An exposed β-strand poses a particular chemical problem: a partner must replace the water around its backbone hydrogen-bonding groups while fitting the side chains on either side. The target here, a bacterial LD-carboxypeptidase C-terminal domain-containing protein, offered such a strand, and a 66-residue minibinder began with its third strand paired against it. All structures and binding effects described here were computed, not measured in a laboratory.

Target sequence: MQNTKRSLVQESQWNFLQGTGKVKGELIGGCVDVLEFLKGTDFWFSESDWDGKILFMETSEEMMSPLQFCWALRNYAAQGIFNRISGLILGRPYDNKYVQEYNEILLQVIRDEEGRDDLTIVTEMNFGHTCPVFTIPYGVMAEIDNERKHLVFWKVE

Starting binder: SFETVVIFLRRYKNYANVIVEFLDKDGEEVMIDYFVQRSYDEAKRLFEEFVEKYSKNYPVKEVYEN

Computed backbone of the complex, before any changes:
Amino acid sequence: MQNTKRSLVQESQWNFLQGTGKVKGELIGGCVDVLEFLKGTDFWFSESDWDGKILFMETSEEMMSPLQFCWALRNYAAQGIFNRISGLILGRPYDNKYVQEYNEILLQVIRDEEGRDDLTIVTEMNFGHTCPVFTIPYGVMAEIDNERKHLVFWKVE
Amino acid sequence: SFETVVIFLRRYKNYANVIVEFLDKDGEEVMIDYFVQRSYDEAKRLFEEFVEKYSKNYPVKEVYEN
Repeated sequence: MQNTKRSLVQESQWNFLQGTGKVKGELIGGCVDVLEFLKGTDFWFSESDWDGKILFMETSEEMMSPLQFCWALRNYAAQGIFNRISGLILGRPYDNKYVQEYNEILLQVIRDEEGRDDLTIVTEMNFGHTCPVFTIPYGVMAEIDNERKHLVFWKVE
Repeated sequence: SFETVVIFLRRYKNYANVIVEFLDKDGEEVMIDYFVQRSYDEAKRLFEEFVEKYSKNYPVKEVYEN
């Protein structure tokens, strides 16, 4: 029974993929795979729910393919979501699979296709036991300081 | 509305992070600060500053991770 070597600790380094300055907003989102099943239902977010929010995303142990991830993001783009949010956080993919591909797809869709080269995007985040898993709607605030590489999360109220 | 502070100095091969967890009376996290990707010397200095700062008014638990 051999586990993965702990010498891969360096993979927990967060990637400040794009953005400058400070952004602050309430977290919205969750597991991309799960949220895909809610689109078009009464449980999906209203258009204004995205305003000023920081989109938190993670993928499941199913390891969504890069193509599926791209389609999911393009659907978010089609809804206008990337023009309403203030930032985006992507959790580290399961087993570090597709890390580079997901980063490239985020830039392709958000920066290149949607023209949002200003949106703060932080990826490869590993929260440990503080990974926010949200049901809709939910109240955790975040602030991201790109230059200082400082993030703070706190419960509203 | 927090009562205790847990401060981590988390060392990696080429960088270090400082994490400050603020816990309420029931031990639930109400706020978490992440200061990431510093040199070890900078992280250690920041860690020591937070330990000194919060120890004035709160119980502080120091956690060293390697």

Each round made substitutions in the parent, the best binder so far, and was judged against it.

## Round 1: positions 32 and 38

Changing isoleucine 32 to leucine and arginine 38 to tyrosine sharply reduced predicted binding. Leu32 kept its backbone pairing with target Phe153 and added contact with Cys131. Tyr38, however, only grazed target Arg148, whereas arginine had hydrogen-bonded to the backbone of Arg148 and Lys149. Losing those bonds may have mattered, though neither substitution was tested alone.

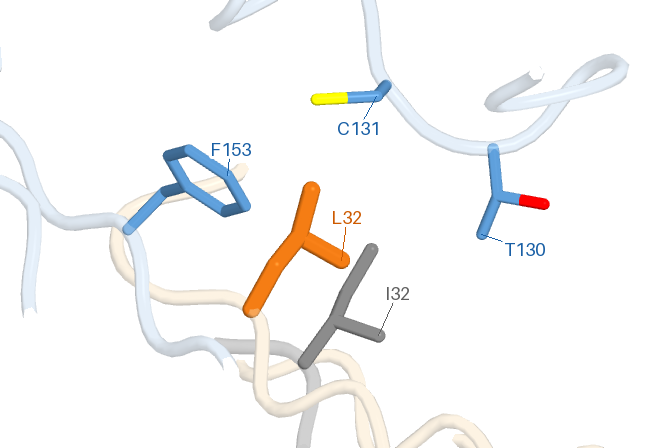
Isoleucine 32 to leucine near target Thr130, Cys131 and Phe153, with the old side chain gray, the new one orange and target residues blue. Only one of the repeated predictions is pictured each time, with dashes for its possible hydrogen bonds; the description keeps to bonds found in a majority of the models.

## Round 2: position 34

Tyrosine 34 to valine was expected to hurt badly. The tyrosine had nestled among target Trp14, Phe127, Leu151 and Phe153 and hydrogen-bonded to Thr130. The variant had no reliable bound structure, suggesting that valine was too small for this largely aromatic patch.

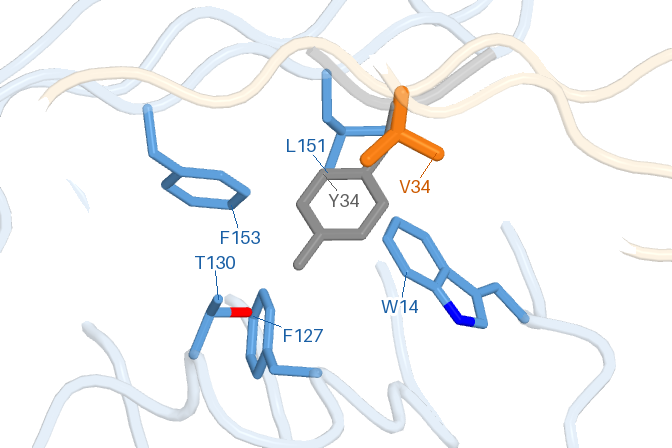
Tyrosine 34 to valine, overlaid on the parent's pose, with target Trp14, Phe127 and Phe153.

## Round 3: position 35

With phenylalanine 35 to tyrosine, predicted binding fell steeply. Phe35 had rested against target His150, and the variant could not be placed with confidence. That contact does not explain why an added hydroxyl cost so much.

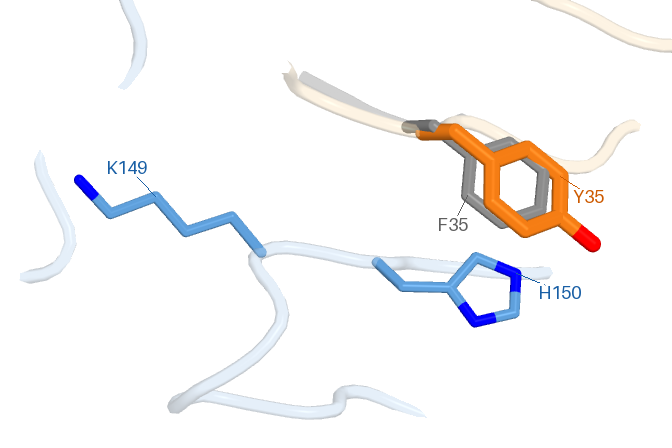
Phenylalanine 35 to tyrosine, overlaid on the parent's pose, with target Lys149 and His150.

## Round 4: positions 37 and 38

Glutamine 37 to arginine, together with arginine 38 to leucine, greatly reduced predicted binding. No dependable pose emerged. Both original residues had hydrogen-bonded to the target backbone, Gln37 at Trp14 and Arg38 at Arg148 and Lys149. Leucine's side chain cannot form such bonds, and the new arginine may have been repelled by target Lys149.

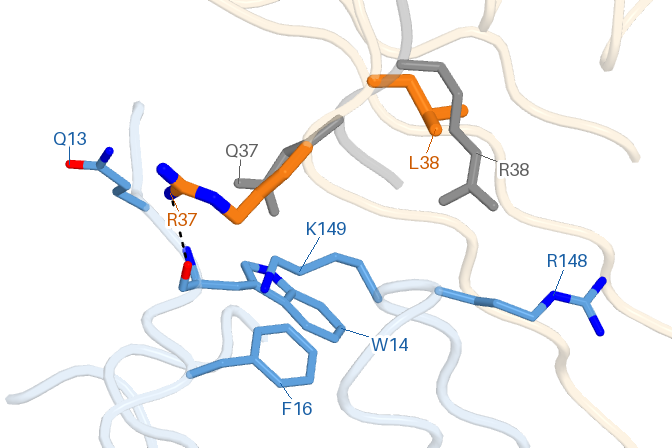
Glutamine 37 to arginine and arginine 38 to leucine, with target Trp14, Arg148 and Lys149.

## Round 5: position 29

Glutamate 29 to glutamine improved predicted binding. In the loop before the third strand, glutamate had only skimmed target His129, Thr130 and Lys155. Glutamine hydrogen-bonded to the backbone of target Thr130 and lay against Pro132 and Val133. A neutral amide can donate hydrogen bonds and sheds water more easily than a carboxylate, which probably suited this spot. The variant became the parent.

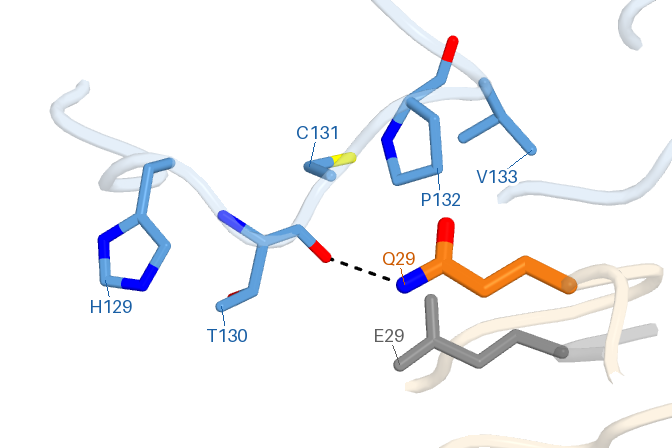
Glutamate 29 to glutamine, with target Thr130, Pro132 and Val133.

## Round 6: position 34

Predicted binding was reduced by tyrosine 34 to phenylalanine. The ring still met target Trp14, Phe127 and Phe153, and added contact with Cys131 and Leu151. The tyrosine's hydrogen bond to target Thr130 was already absent in this parent, so the contacts left the decline unexplained.

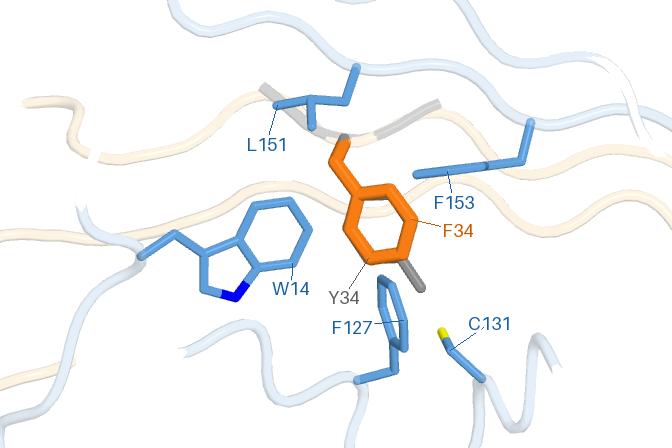
Tyrosine 34 to phenylalanine, with target Trp14, Cys131, Leu151 and Phe153.

## Round 7: positions 2 and 37

Pairing phenylalanine 2 to tyrosine with glutamine 37 to serine was expected to hurt severely. The binding mode became uncertain. Phe2 had no lasting contact with the target, so suspicion fell on Ser37, perhaps too short to reach the backbone of target Trp14.

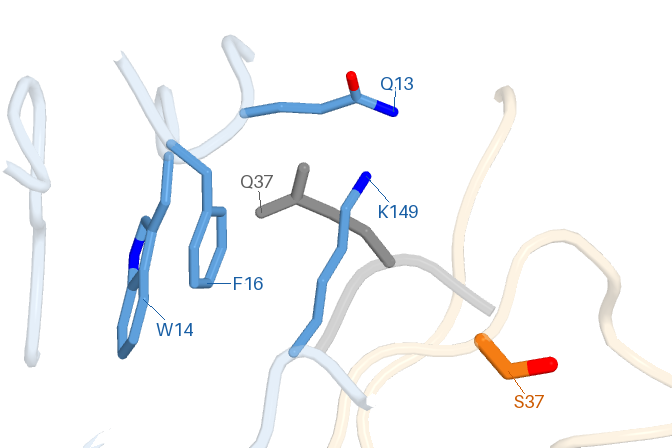
Glutamine 37 to serine, overlaid on the parent's pose, with target Gln13, Trp14 and Lys149.

## Round 8: positions 15 and 34

Tyrosine 15 to tryptophan, combined with tyrosine 34 to phenylalanine, improved predicted binding. Tyr15 had touched target Gln13, and the larger indole covered Ser12 as well. Phe34 stayed against target Trp14 and Phe153 but lost Phe127. Because Phe34 alone had set back the same parent, the gain probably came from Trp15, by itself or through the pairing. Both were carried forward.

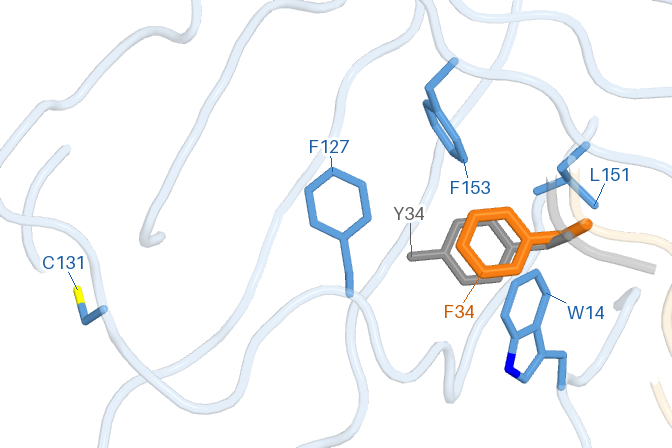
Tyrosine 34 to phenylalanine, with target Trp14, Phe127 and Phe153.

## Round 9: positions 32 and 66

Predicted binding dropped far below the parent's with isoleucine 32 to alanine and asparagine 66 to arginine. Ala32 kept the backbone hydrogen bond to target Phe153 but lost the packing against it. The binder shifted, pulling Trp15 off target Ser12 and loosening Gln37. Position 66 made no stable contact in either form, so the missing bulk at 32 was the likelier cause.

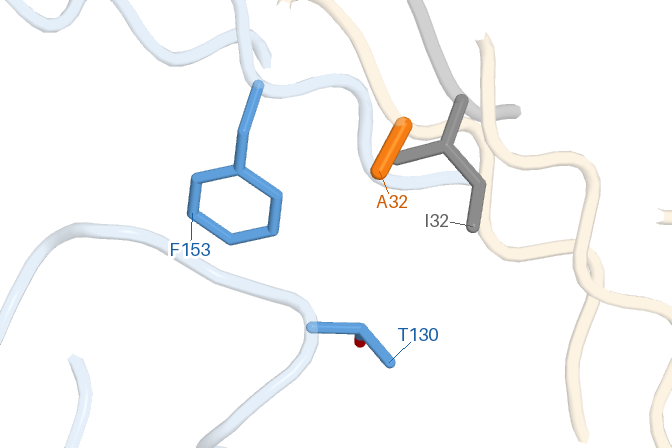
Isoleucine 32 to alanine, with target Thr130 and Phe153.

## Round 10: positions 12 and 37

Tyrosine 12 to leucine plus glutamine 37 to tryptophan reduced predicted binding heavily. No convincing complex was obtained. Tyr12 had only brushed target Gln10, while Gln37 had fitted against target Gln13 and Trp14. A rigid indole may have been unable to reproduce that fit and its hydrogen bond.

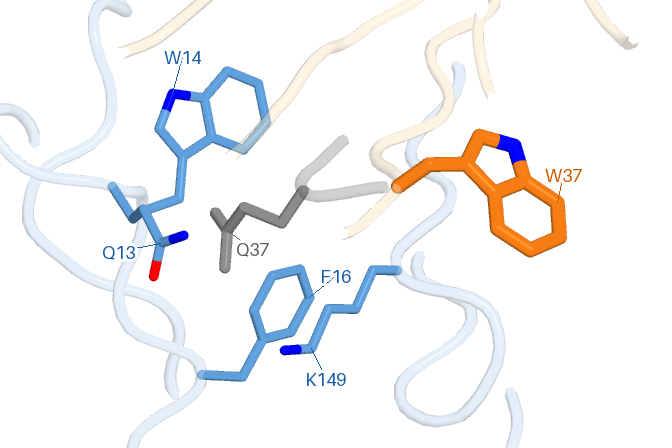
Glutamine 37 to tryptophan, overlaid on the parent's pose, with target Gln13 and Trp14.

## Round 11: positions 34 and 66

Phenylalanine 34 to threonine and asparagine 66 to histidine were together expected to hurt greatly. The variant's placement was unreliable. Asn66 had no persistent role at the interface, so, as with valine, the likely problem was removing the ring from target Trp14 and Phe153.

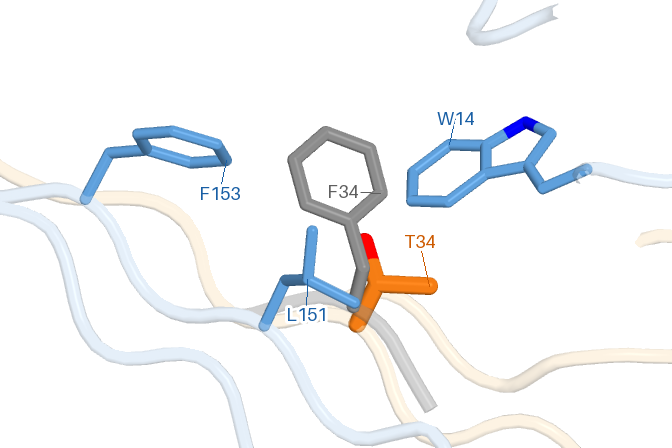
Phenylalanine 34 to threonine, overlaid on the parent's pose, with target Trp14, Leu151 and Phe153.

## Round 12: positions 30 and 36

Valine 30 to tyrosine with valine 36 to alanine left predicted binding much reduced. Both positions kept their backbone hydrogen bonds, to target Lys155 and Lys149 respectively. Ala36, though, no longer reached target Trp14 and Phe16, and Tyr30 added no packing. Strand pairing apparently could not compensate for the lost nonpolar contact.

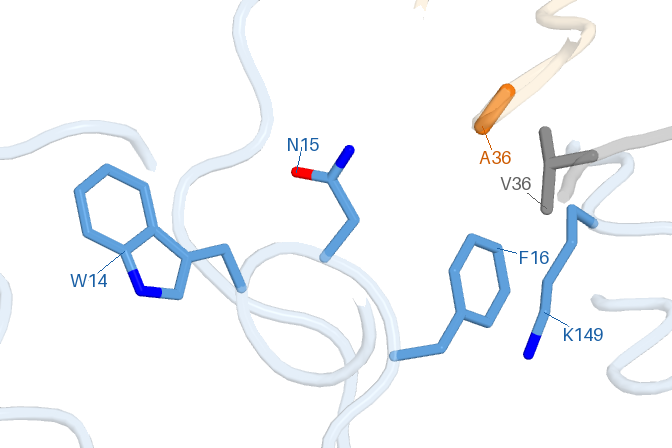
Valine 36 to alanine, with target Trp14, Phe16 and Lys149.

## Round 13: positions 35 and 38

Changing phenylalanine 35 to methionine and arginine 38 to methionine reduced predicted binding. Met35 still leaned on target His150, but Met38 lost hold of the target, and the binder's Asp33 lost its hydrogen bond to target His150. Arginine's backbone bonds may have been worth more than the cost of sitting near the similarly charged target Arg148.

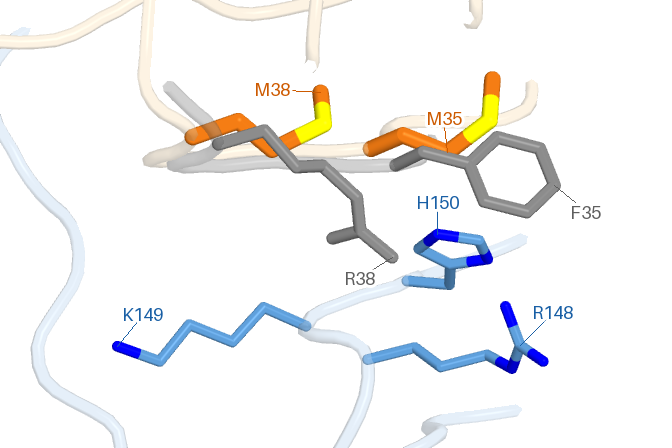
Phenylalanine 35 and arginine 38 each to methionine, with target Arg148, Lys149 and His150.

## Round 14: positions 33 and 34

A large loss of predicted binding followed aspartate 33 to leucine and phenylalanine 34 to leucine. There was no trustworthy pose. The pair removed both the carboxylate that bonded to target His150 and the ring that met target Trp14 and Phe153, and either loss could have been responsible.

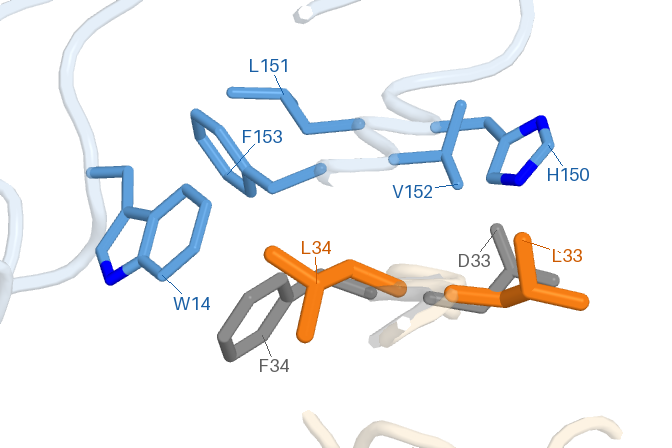
Aspartate 33 and phenylalanine 34 each to leucine, overlaid on the parent's pose, with target Trp14, His150 and Phe153.

## Round 15: positions 31 and 33

Methionine 31 to lysine with aspartate 33 to glutamate was expected to help. Lys31 lay on target Val152 and Trp154 as methionine had, presumably using its hydrocarbon stem. Glu33 retained the hydrogen bond to target His150 and the contact with Val152. These unchanged partners did not explain the gain or assign it to either substitution. This design became the parent.

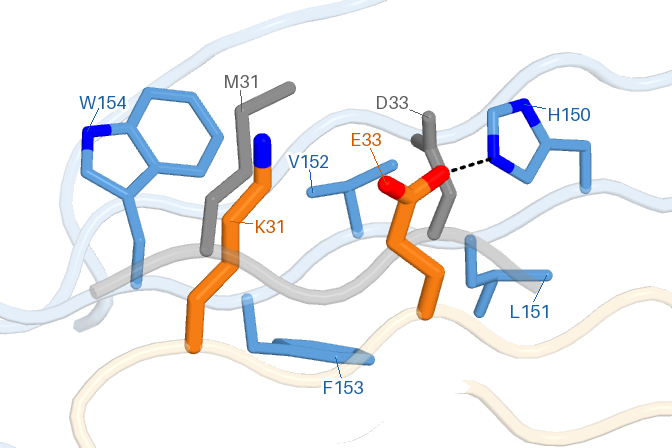
Methionine 31 to lysine and aspartate 33 to glutamate, with target His150, Val152 and Trp154.

## Round 16: position 10

Arginine 10 to alanine left predicted binding essentially unchanged. It removed a positive charge near target Arg6, while the binder's Phe8 and Tyr12 picked up contacts with target Leu8 and Gln10, respectively. Any repulsion at this edge seemed minor, and the parent was retained.

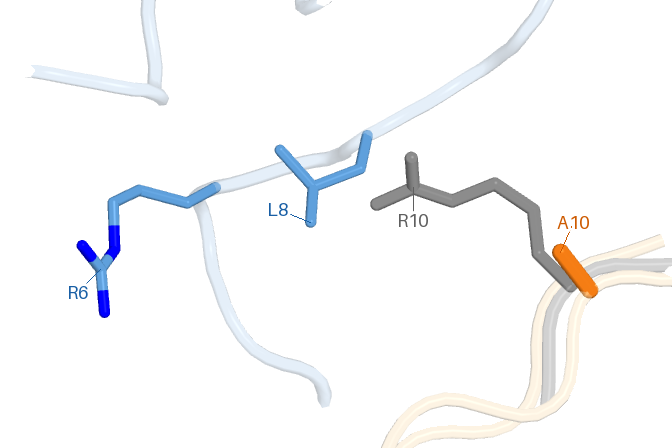
Arginine 10 to alanine, with target Arg6 and Leu8.

## Round 17: position 37

With glutamine 37 to glutamate, predicted binding was reduced. Glutamate formed a salt bridge with target Lys149 but gave up the packing on Gln13 and Trp14 and the hydrogen bond to the Trp14 backbone. The charge pair was apparently a poor trade for the amide's fit.

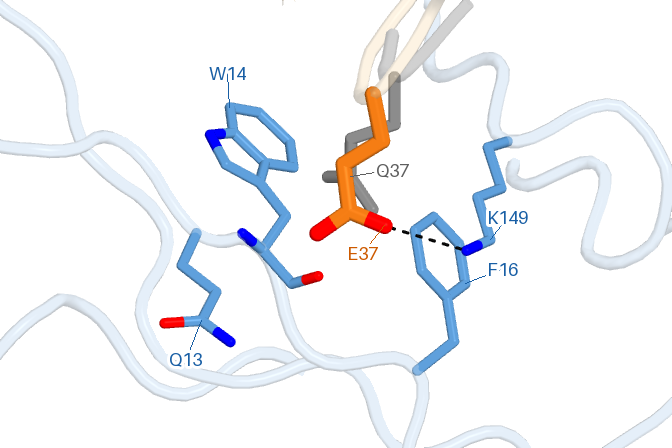
Glutamine 37 to glutamate, with target Gln13, Trp14 and Lys149.

## The final design and its target

The best design came from round 15 and carried Trp15, Gln29, Lys31, Glu33 and Phe34. Its predicted binding was greatly improved over the start, with a confidently modelled interface.

Final binder: SFETVVIFLRRYKNWANVIVEFLDKDGEQVKIEFFVQRSYDEAKRLFEEFVEKYSKNYPVKEVYEN

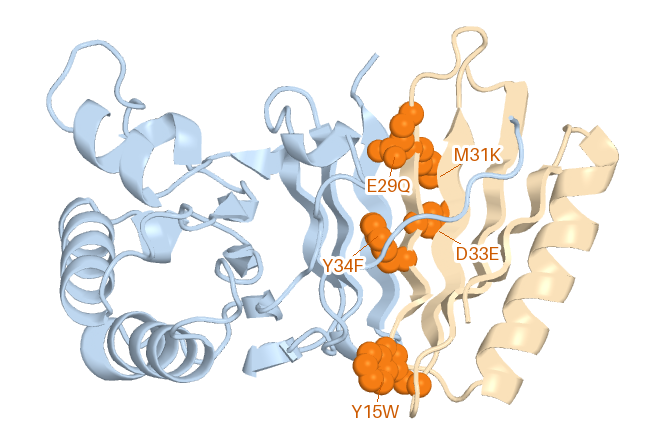
The final complex, with the target pale blue, the binder pale orange and side chains that differ from the start as orange spheres.

The predictions favored a binder strand whose positions 30, 32, 34 and 36 paired with the backbone of target Lys155, Phe153, Leu151 and Lys149. One face called for nonpolar bulk: isoleucine at 32, an aromatic ring at 34 and valine at 36, covering target Phe153, Trp14 and Phe16. The other suited a long side chain at 31 over target Val152 and Trp154, with a carboxylate at 33 and phenylalanine at 35 beside target His150.

In the binder's loops, the predictions favored neutral amides at 29 and 37, arginine at 38 to bond with the target backbone, and tryptophan at 15 over target Ser12 and Gln13. They argued against shrinking 32, 34 or 36, adding a hydroxyl at 35, or replacing Gln37 or Arg38, although the evidence for 32, 36 and 38 came only from paired substitutions.